The target, a DUF2240 family protein from Archaea: MDDLETCVAAVFKRKGKNVVTETEFVFAVSLDYRWFTPKEAQELLDLAIKKGLIIRSEDFLKPAFDPKDQDIPMSFRPSKGILSSEMEEEISVFSKLLRDISNSSGMKKRDVVARINKIQEKVGVDVEVAALLMARDSGLDPNQYFEEVWKEVCEK

The starting design, a 66-residue minibinder: PDWANMSPEELREYFRSLEGLSPEEYLREFNKSWQEMKEQGVSVEQFPVVIQYNWPVIDKFLEKDQ

Backbone model:
């Protein structure tokens, strides 16, 4: 069961409405249910719209599915990680590389970035090549990243 | 060169033909070729060949400043 879809269903189902304003959605998530801060609630809304779970028309929101079909426990609370997990799927492969290099090498992400930039200065390669070199040197297998890196490089 | 239409074997032979260059000249040609390949949108099958074939020259250049 998708926690994001469950959050969306819970808002509409608990308010008893098929249409809410953006303000009502944000206040429900942040103030009424206290799942997230108002800023995080806006991020949740933006993500739900991007994923096609909420249809926005001007200032009004409606679900792209029937919330009545969801069986939502009264005690349901999403984890704070739902925003991080869903956003990670949409983060570029470069961000994934930085995380994996940082974890494998024990270096902080900003230090990994600094070293990648130093490699670029020394040898003049593009950042994706420098990141793949860092992955190799950190003990990762750069072959795991080639296809994803290339897809992102070719996007214009 | 028409990078998008080169096979992996043709790419290997291209870079092999450059092995007479100094490491600095070779790396300059690699970086130029890399930018051209990105502009042409070469296939995913060509990308690993280009990177893997050129690791040694990149390593050699980095070792120079140790």
């Amino acid at each position: 069961m998708d926690d994001l879809e469950t959050c969306v269903a819970a808002v509409f189902k608990r308010k008893g409405k098929n249409v809410v304003t953006e303000t009502e959605f944000v206040f429900a998530v942040s103030l009424d249910y206290r799942w997230f801060t108002p800023k995080e609630a806006q991020e949740l809304l933006d993500l739900a719209i991007k994923k096609g779970l909420i249809i926005r028309s001007e200032d009004f929101l409606k679900p792209a599915f029937d919330p009545k079909d969801q069986d939502i426990p009264m005690s349901f609370r999403p984890s704070k990680g739902i925003l991080s997990s869903e956003m990670e799927e949409e983060i570029s492969v470069f961000s994934k590389l930085l995380r994996d290099i940082s974890n494998s090498s024990g270096m902080k992400k900003r230090d990994v970035v600094a070293r990648i930039n130093k490699i670029q200065e020394k040898v003049g390669v593009d950042v994706e090549v420098a990141a793949l070199l860092m992955a190799r040197d950190s003990g990762l297998d750069p072959n795991q990243y080639f296809e994803e890196v290339w897809k992102e490089v070719c996007e214009k | 060169p028409d990078w998008a239409n080169m096979s992996p074997e043709e790419l290997r032979e291209y870079f092999r033909s450059l092995e007479g260059l100094s490491p600095e000249e070779y790396l300059r040609e690699f970086n130029k070729s890399w930018q051209e390949m990105k502009e042409q949108g070469v296939s995913v099958e060509q990308f690993p060949v280009v990177i893997q074939y050129n690791w040694p020259v990149i390593d050699k250049f980095l070792e120079k400043d140790q």

The target's site is mostly helical. It combines nonpolar side chains (I119, V123, V129, L132, L133, F146, V149, W150, V153) with charged ones (K122, R136, D137, E147) and a short loop (G124, V125, D126). Residues numbered above 100 are always the target's, and the others named here are the binder's. Every structure and outcome reflects a computer model's view of the interface, not a laboratory measurement. Each step makes substitutions in the template, the best design so far.

W34, in the binder's second helix, touches D126, V129 and W150 and hydrogen-bonds to E128. With W34Y, would the predicted complex be more or less stable?

Far more stable, and W34Y enters the template. Tyrosine keeps the packing, adds V125, and trades the E128 bond for hydrogen bonds to the backbone and side chain of D126. Its hydroxyl probably anchors the target's loop while its ring covers the nonpolar surface alongside.

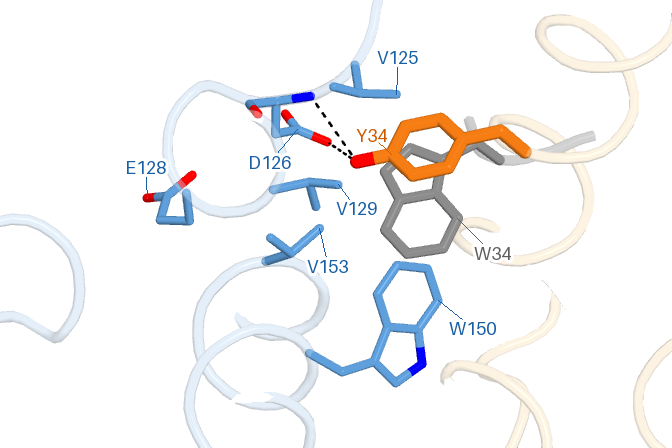
W34Y, with the old side chain gray, the new one orange, and target residues including V125, D126, E128 and W150 blue. The close-ups each come from a single predicted structure, whose polar contacts are dashed; the text counts only contacts that most of the models share.

Y34 now holds D126, while K64 has no steady partner on the target. Is Y34H+K64R a predicted improvement over the template?

No, it is a large setback. Histidine bonds to E128 instead of D126 and loses V125, and R64 remains unengaged. The shorter ring at 34 is the likelier cause, although neither substitution is tested alone.

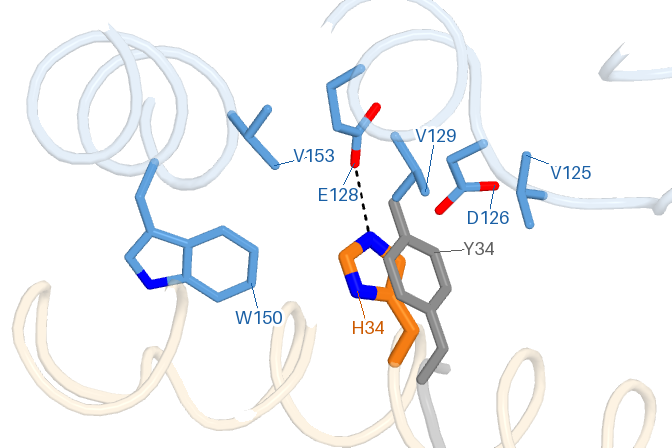
Y34H among target residues V125, D126, E128, V129 and W150.

F30 rests against V125. V42, in a binder loop, lies against W150 and hydrogen-bonds to it through the backbone. Is predicted binding enhanced by F30V+V42Y?

No, it is greatly diminished. Y42 keeps the W150 contacts, but V30 no longer reaches the target, and Y34 loses its bond to the D126 backbone. A gap at 30 and extra bulk at 42 may both contribute.

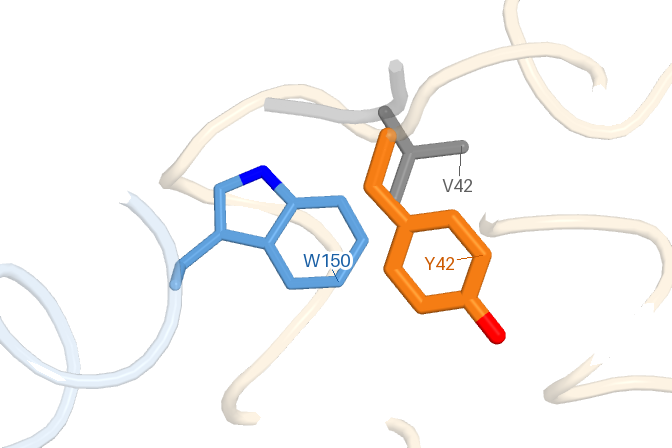
V42Y beside target residue W150.

L27 touches V123, and V42 sits against W150. Does L27V+V42Y strengthen the modelled binding?

No, it weakens it. V27 still reaches V123. Y42 keeps the backbone bond but shifts its side chain to C154, and both Y34 and K38 lose W150. A large ring at 42 may disturb the packing around that tryptophan, though L27V could share the blame.

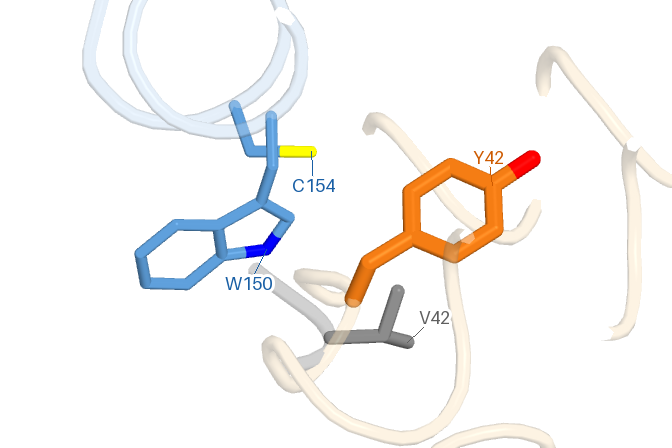
V42Y with target residues W150 and C154.

W55, in the binder's third helix, spans L133, R136, P142 and F146. Is W55Q expected to make the design bind better?

No, predicted binding is worse. Glutamine retains L133 and R136 and hydrogen-bonds to the L133 backbone, but gives up P142 and F146. In this template, the new bond apparently does not repay the loss of a broad aromatic surface.

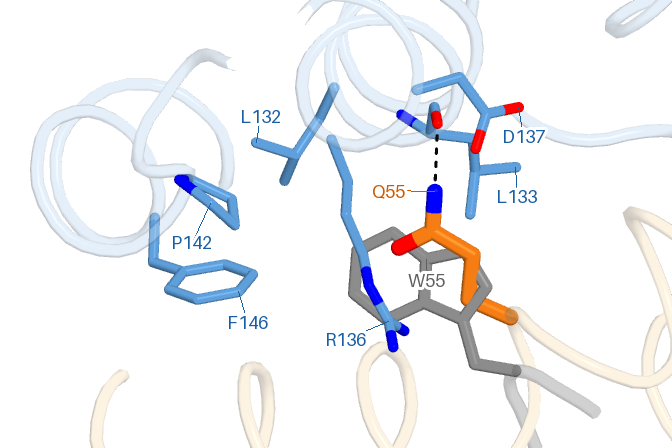
W55Q near target residues L133, R136, P142 and F146.

F47 nestles among V129, L132, F146, V149 and W150, whereas K64 makes no lasting contact. Would F47L+K64A make the computed complex more or less stable?

Far less stable. Leucine reaches only F146 and W150, and A64 merely grazes K122. The likely explanation is that leucine underfills a hydrophobic pocket suited to a phenyl ring, though the pairing leaves this unproven.

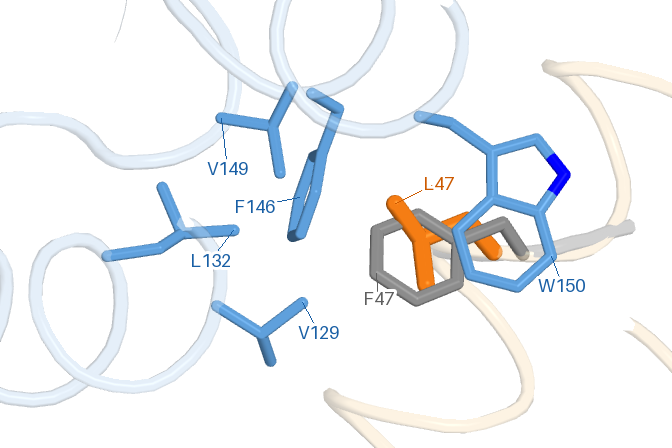
F47L among target residues V129, L132, F146, V149 and W150.

K38 forms a salt bridge with D126 and lies along W150 and V153. Does K38R improve on the template in the prediction?

No, it is on par, so lysine stays. Arginine reproduces the same contacts, which suggests that either long, positively charged side chain can serve here.

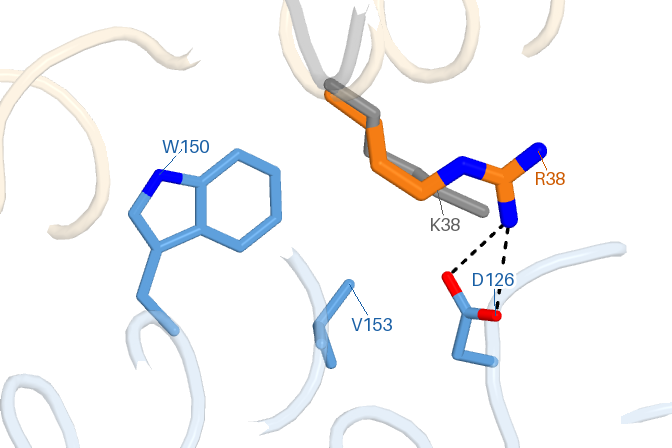
K38R with target residues D126, W150 and V153.

S43, in the binder's loop, only brushes W150, while F47 fills the pocket beside it. Is modelled binding enhanced by S43W+F47L?

No, it is sharply diminished. W43 reaches K151 and C154, but L47 retains only W150, and V42 loses both its packing and its backbone bond there. Both designs carrying F47L fare badly, pointing to the underfilled pocket, and the bulky tryptophan may also displace the loop.

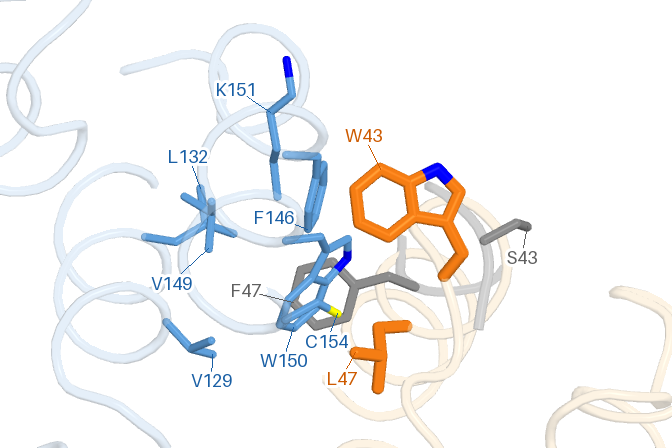
S43W+F47L with target residues including L132, F146, W150, K151 and C154.

K38 pairs with D126 and touches W150 and V153, while L62 meets I119, K122 and V123. Does K38I+L62Y strengthen predicted binding?

No, it becomes much weaker. I38 has no charge to offer D126 and touches only V153. Y62 keeps I119 and hydrogen-bonds to R115, but leaves K122 and V123. The lost salt bridge and the lost packing are both plausible causes.

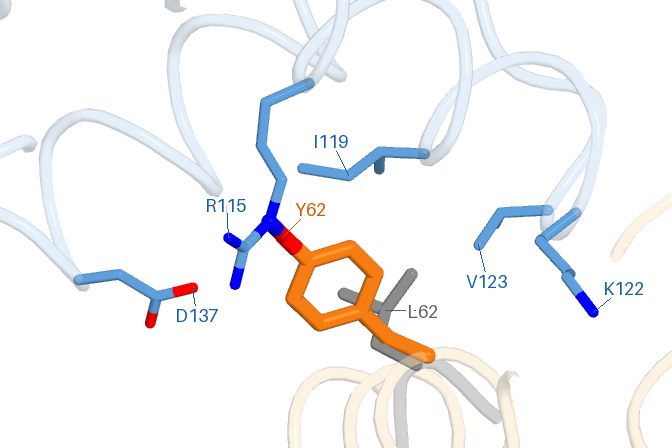
L62Y near target residues R115, I119, K122 and V123.

F61 makes only glancing contact with K122. Should F61Y make the design bind better?

No, it is predicted to bind worse. Tyrosine touches K122 just as lightly, so the contacts do not explain the decline.

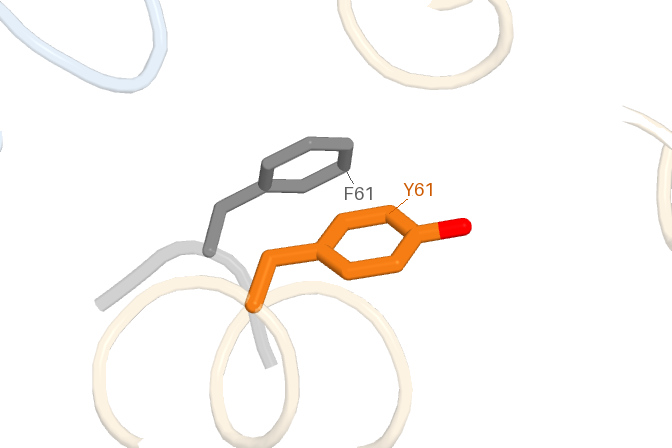
F61Y, with no target residue close enough to be drawn.

P48 and Q52, in the third helix, both touch F146, and Q52 also hydrogen-bonds to N143. With P48R+Q52N, would the modelled complex be more or less stable?

More stable, and both substitutions join the template. R48 keeps the F146 contact, while N52 only skims it and loses the N143 bond. Nearby, V44 gains F146 and W150. Replacing proline may let the helix settle differently, but the contacts give no clear explanation, and neither substitution can be credited alone.

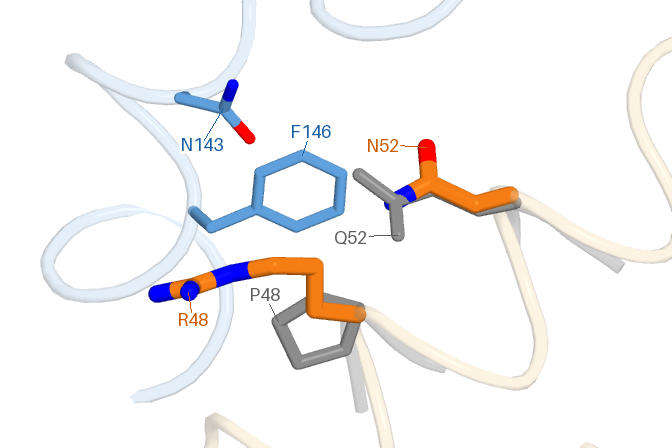
P48R+Q52N beside target residues N143 and F146.

N31 hydrogen-bonds to the V123 backbone, and W55 now covers L133, R136 and P142. Is N31K+W55Q a predicted improvement over the template?

No, it is about level, and the template stands. K31 touches G124, while Q55 hydrogen-bonds to R136 as well as to the L133 backbone. W55Q was costly earlier, but here the R136 bond may compensate, and W55 has no F146 contact left to lose. A contribution from N31K is also possible.

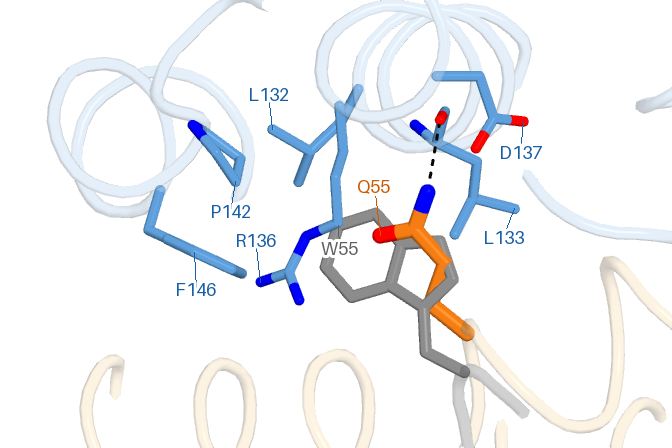
W55Q with target residues including L133, R136 and P142.

F30 now leans on V123, and I51 on F146. Is computed binding enhanced by F30H+I51L?

No, it falls steeply. L51 keeps F146 and adds L133, but H30 has no steady hold on the target. As with F30V, losing a large nonpolar ring seems costly, although leucine's different shape at 51 may matter too.

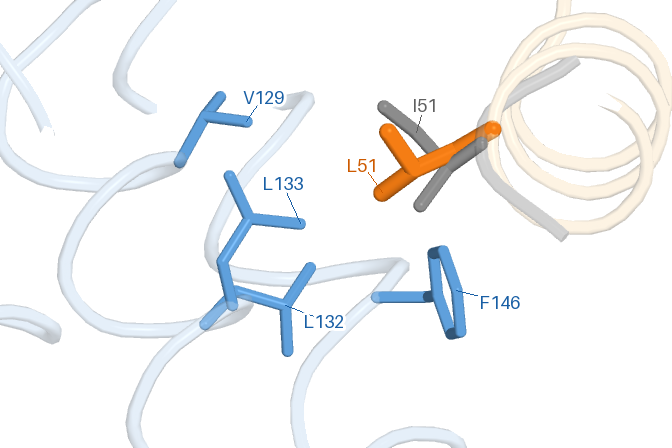
I51L among target residues V129, L132, L133 and F146.

V42 holds W150, and V44 touches F146, E147 and W150. Does V42I+V44A strengthen binding in the model?

No, it weakens it greatly. I42 keeps the backbone bond but loses its packing against W150, and A44 touches only W150. Farther away, Y34 loses V129 and part of its grip on D126, suggesting that these modest changes together shift how the binder sits.

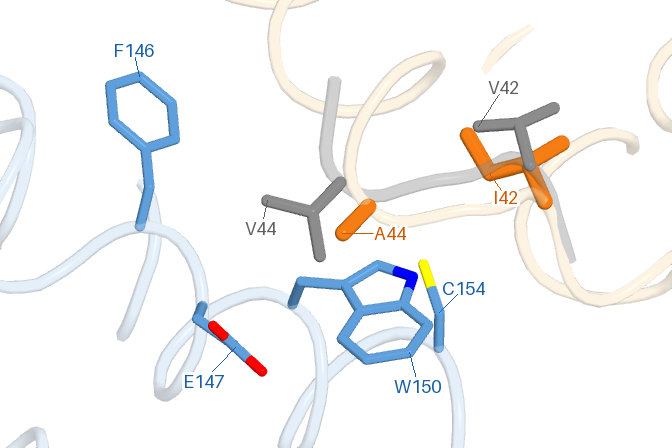
V42I+V44A with target residues F146, E147, W150 and C154.

V44 lies against F146, E147 and W150, and D65 forms a salt bridge with K122. Would V44A+D65N leave the predicted complex more or less stable?

About equally stable, so neither is kept. A44 retains E147 and W150, and N65 replaces the salt bridge with a hydrogen bond to K122. Alanine therefore seems tolerable at 44, at least while position 42 remains valine.

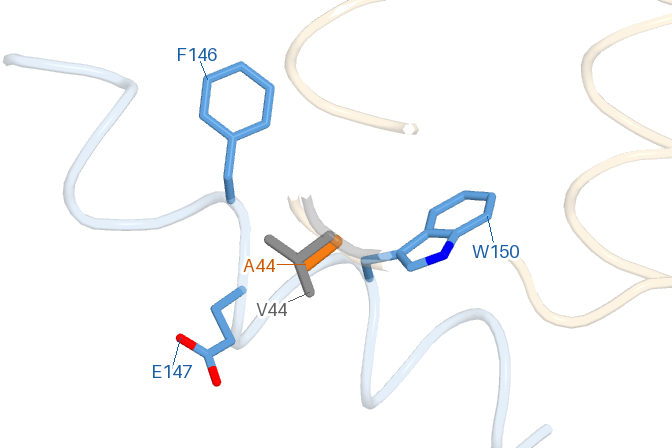
V44A beside target residues F146, E147 and W150.

V42 meets W150 through both packing and a backbone hydrogen bond. Is V42I alone expected to make the design bind better?

No, predicted binding is worse, and valine stays. Isoleucine preserves both interactions, so the contacts do not account for the loss. Every design with a larger residue here falls behind, which hints at limited room. The drop is smaller than with V42I+V44A, so those substitutions may aggravate each other.

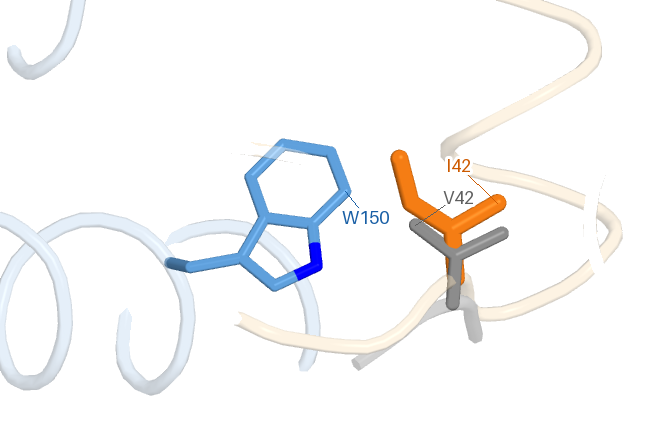
V42I beside target residue W150.

The best design carries W34Y+P48R+Q52N and is predicted to bind far better than the start, with a confidently modelled interface: PDWANMSPEELREYFRSLEGLSPEEYLREFNKSYQEMKEQGVSVEQFRVVINYNWPVIDKFLEKDQ

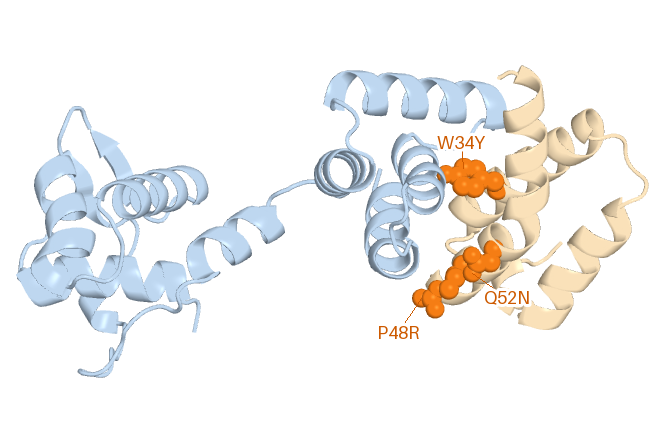
The final complex, with the target pale blue, the binder pale orange, and side chains that differ from the start as orange spheres.

The predictions favor a binder that surrounds the target's W150 with well-fitted nonpolar groups while securing D126 with polar ones. The clearest preference is tyrosine at binder position 34, which does both jobs. Position 38 suits lysine or arginine, and 42 suits a compact valine whose backbone bonds to W150. Paired substitutions also support phenylalanine at 47 for the hydrophobic pocket, phenylalanine at 30 and leucine at 62 near the target's V123, and R48 together with N52 near its F146. Tryptophan is the safer choice at 55, though glutamine is tolerated alongside K31 in the later template. Positions 44 and 65 appear to allow some latitude.

The predictions disfavor enlarging 42 or placing tyrosine at 61. With less certainty, because the substitutions came in pairs, they also disfavor histidine at 34, smaller side chains at 30 or 47, and removing the charge at 38. A new contact at the edge of the site generally does not make up for lost packing at its center.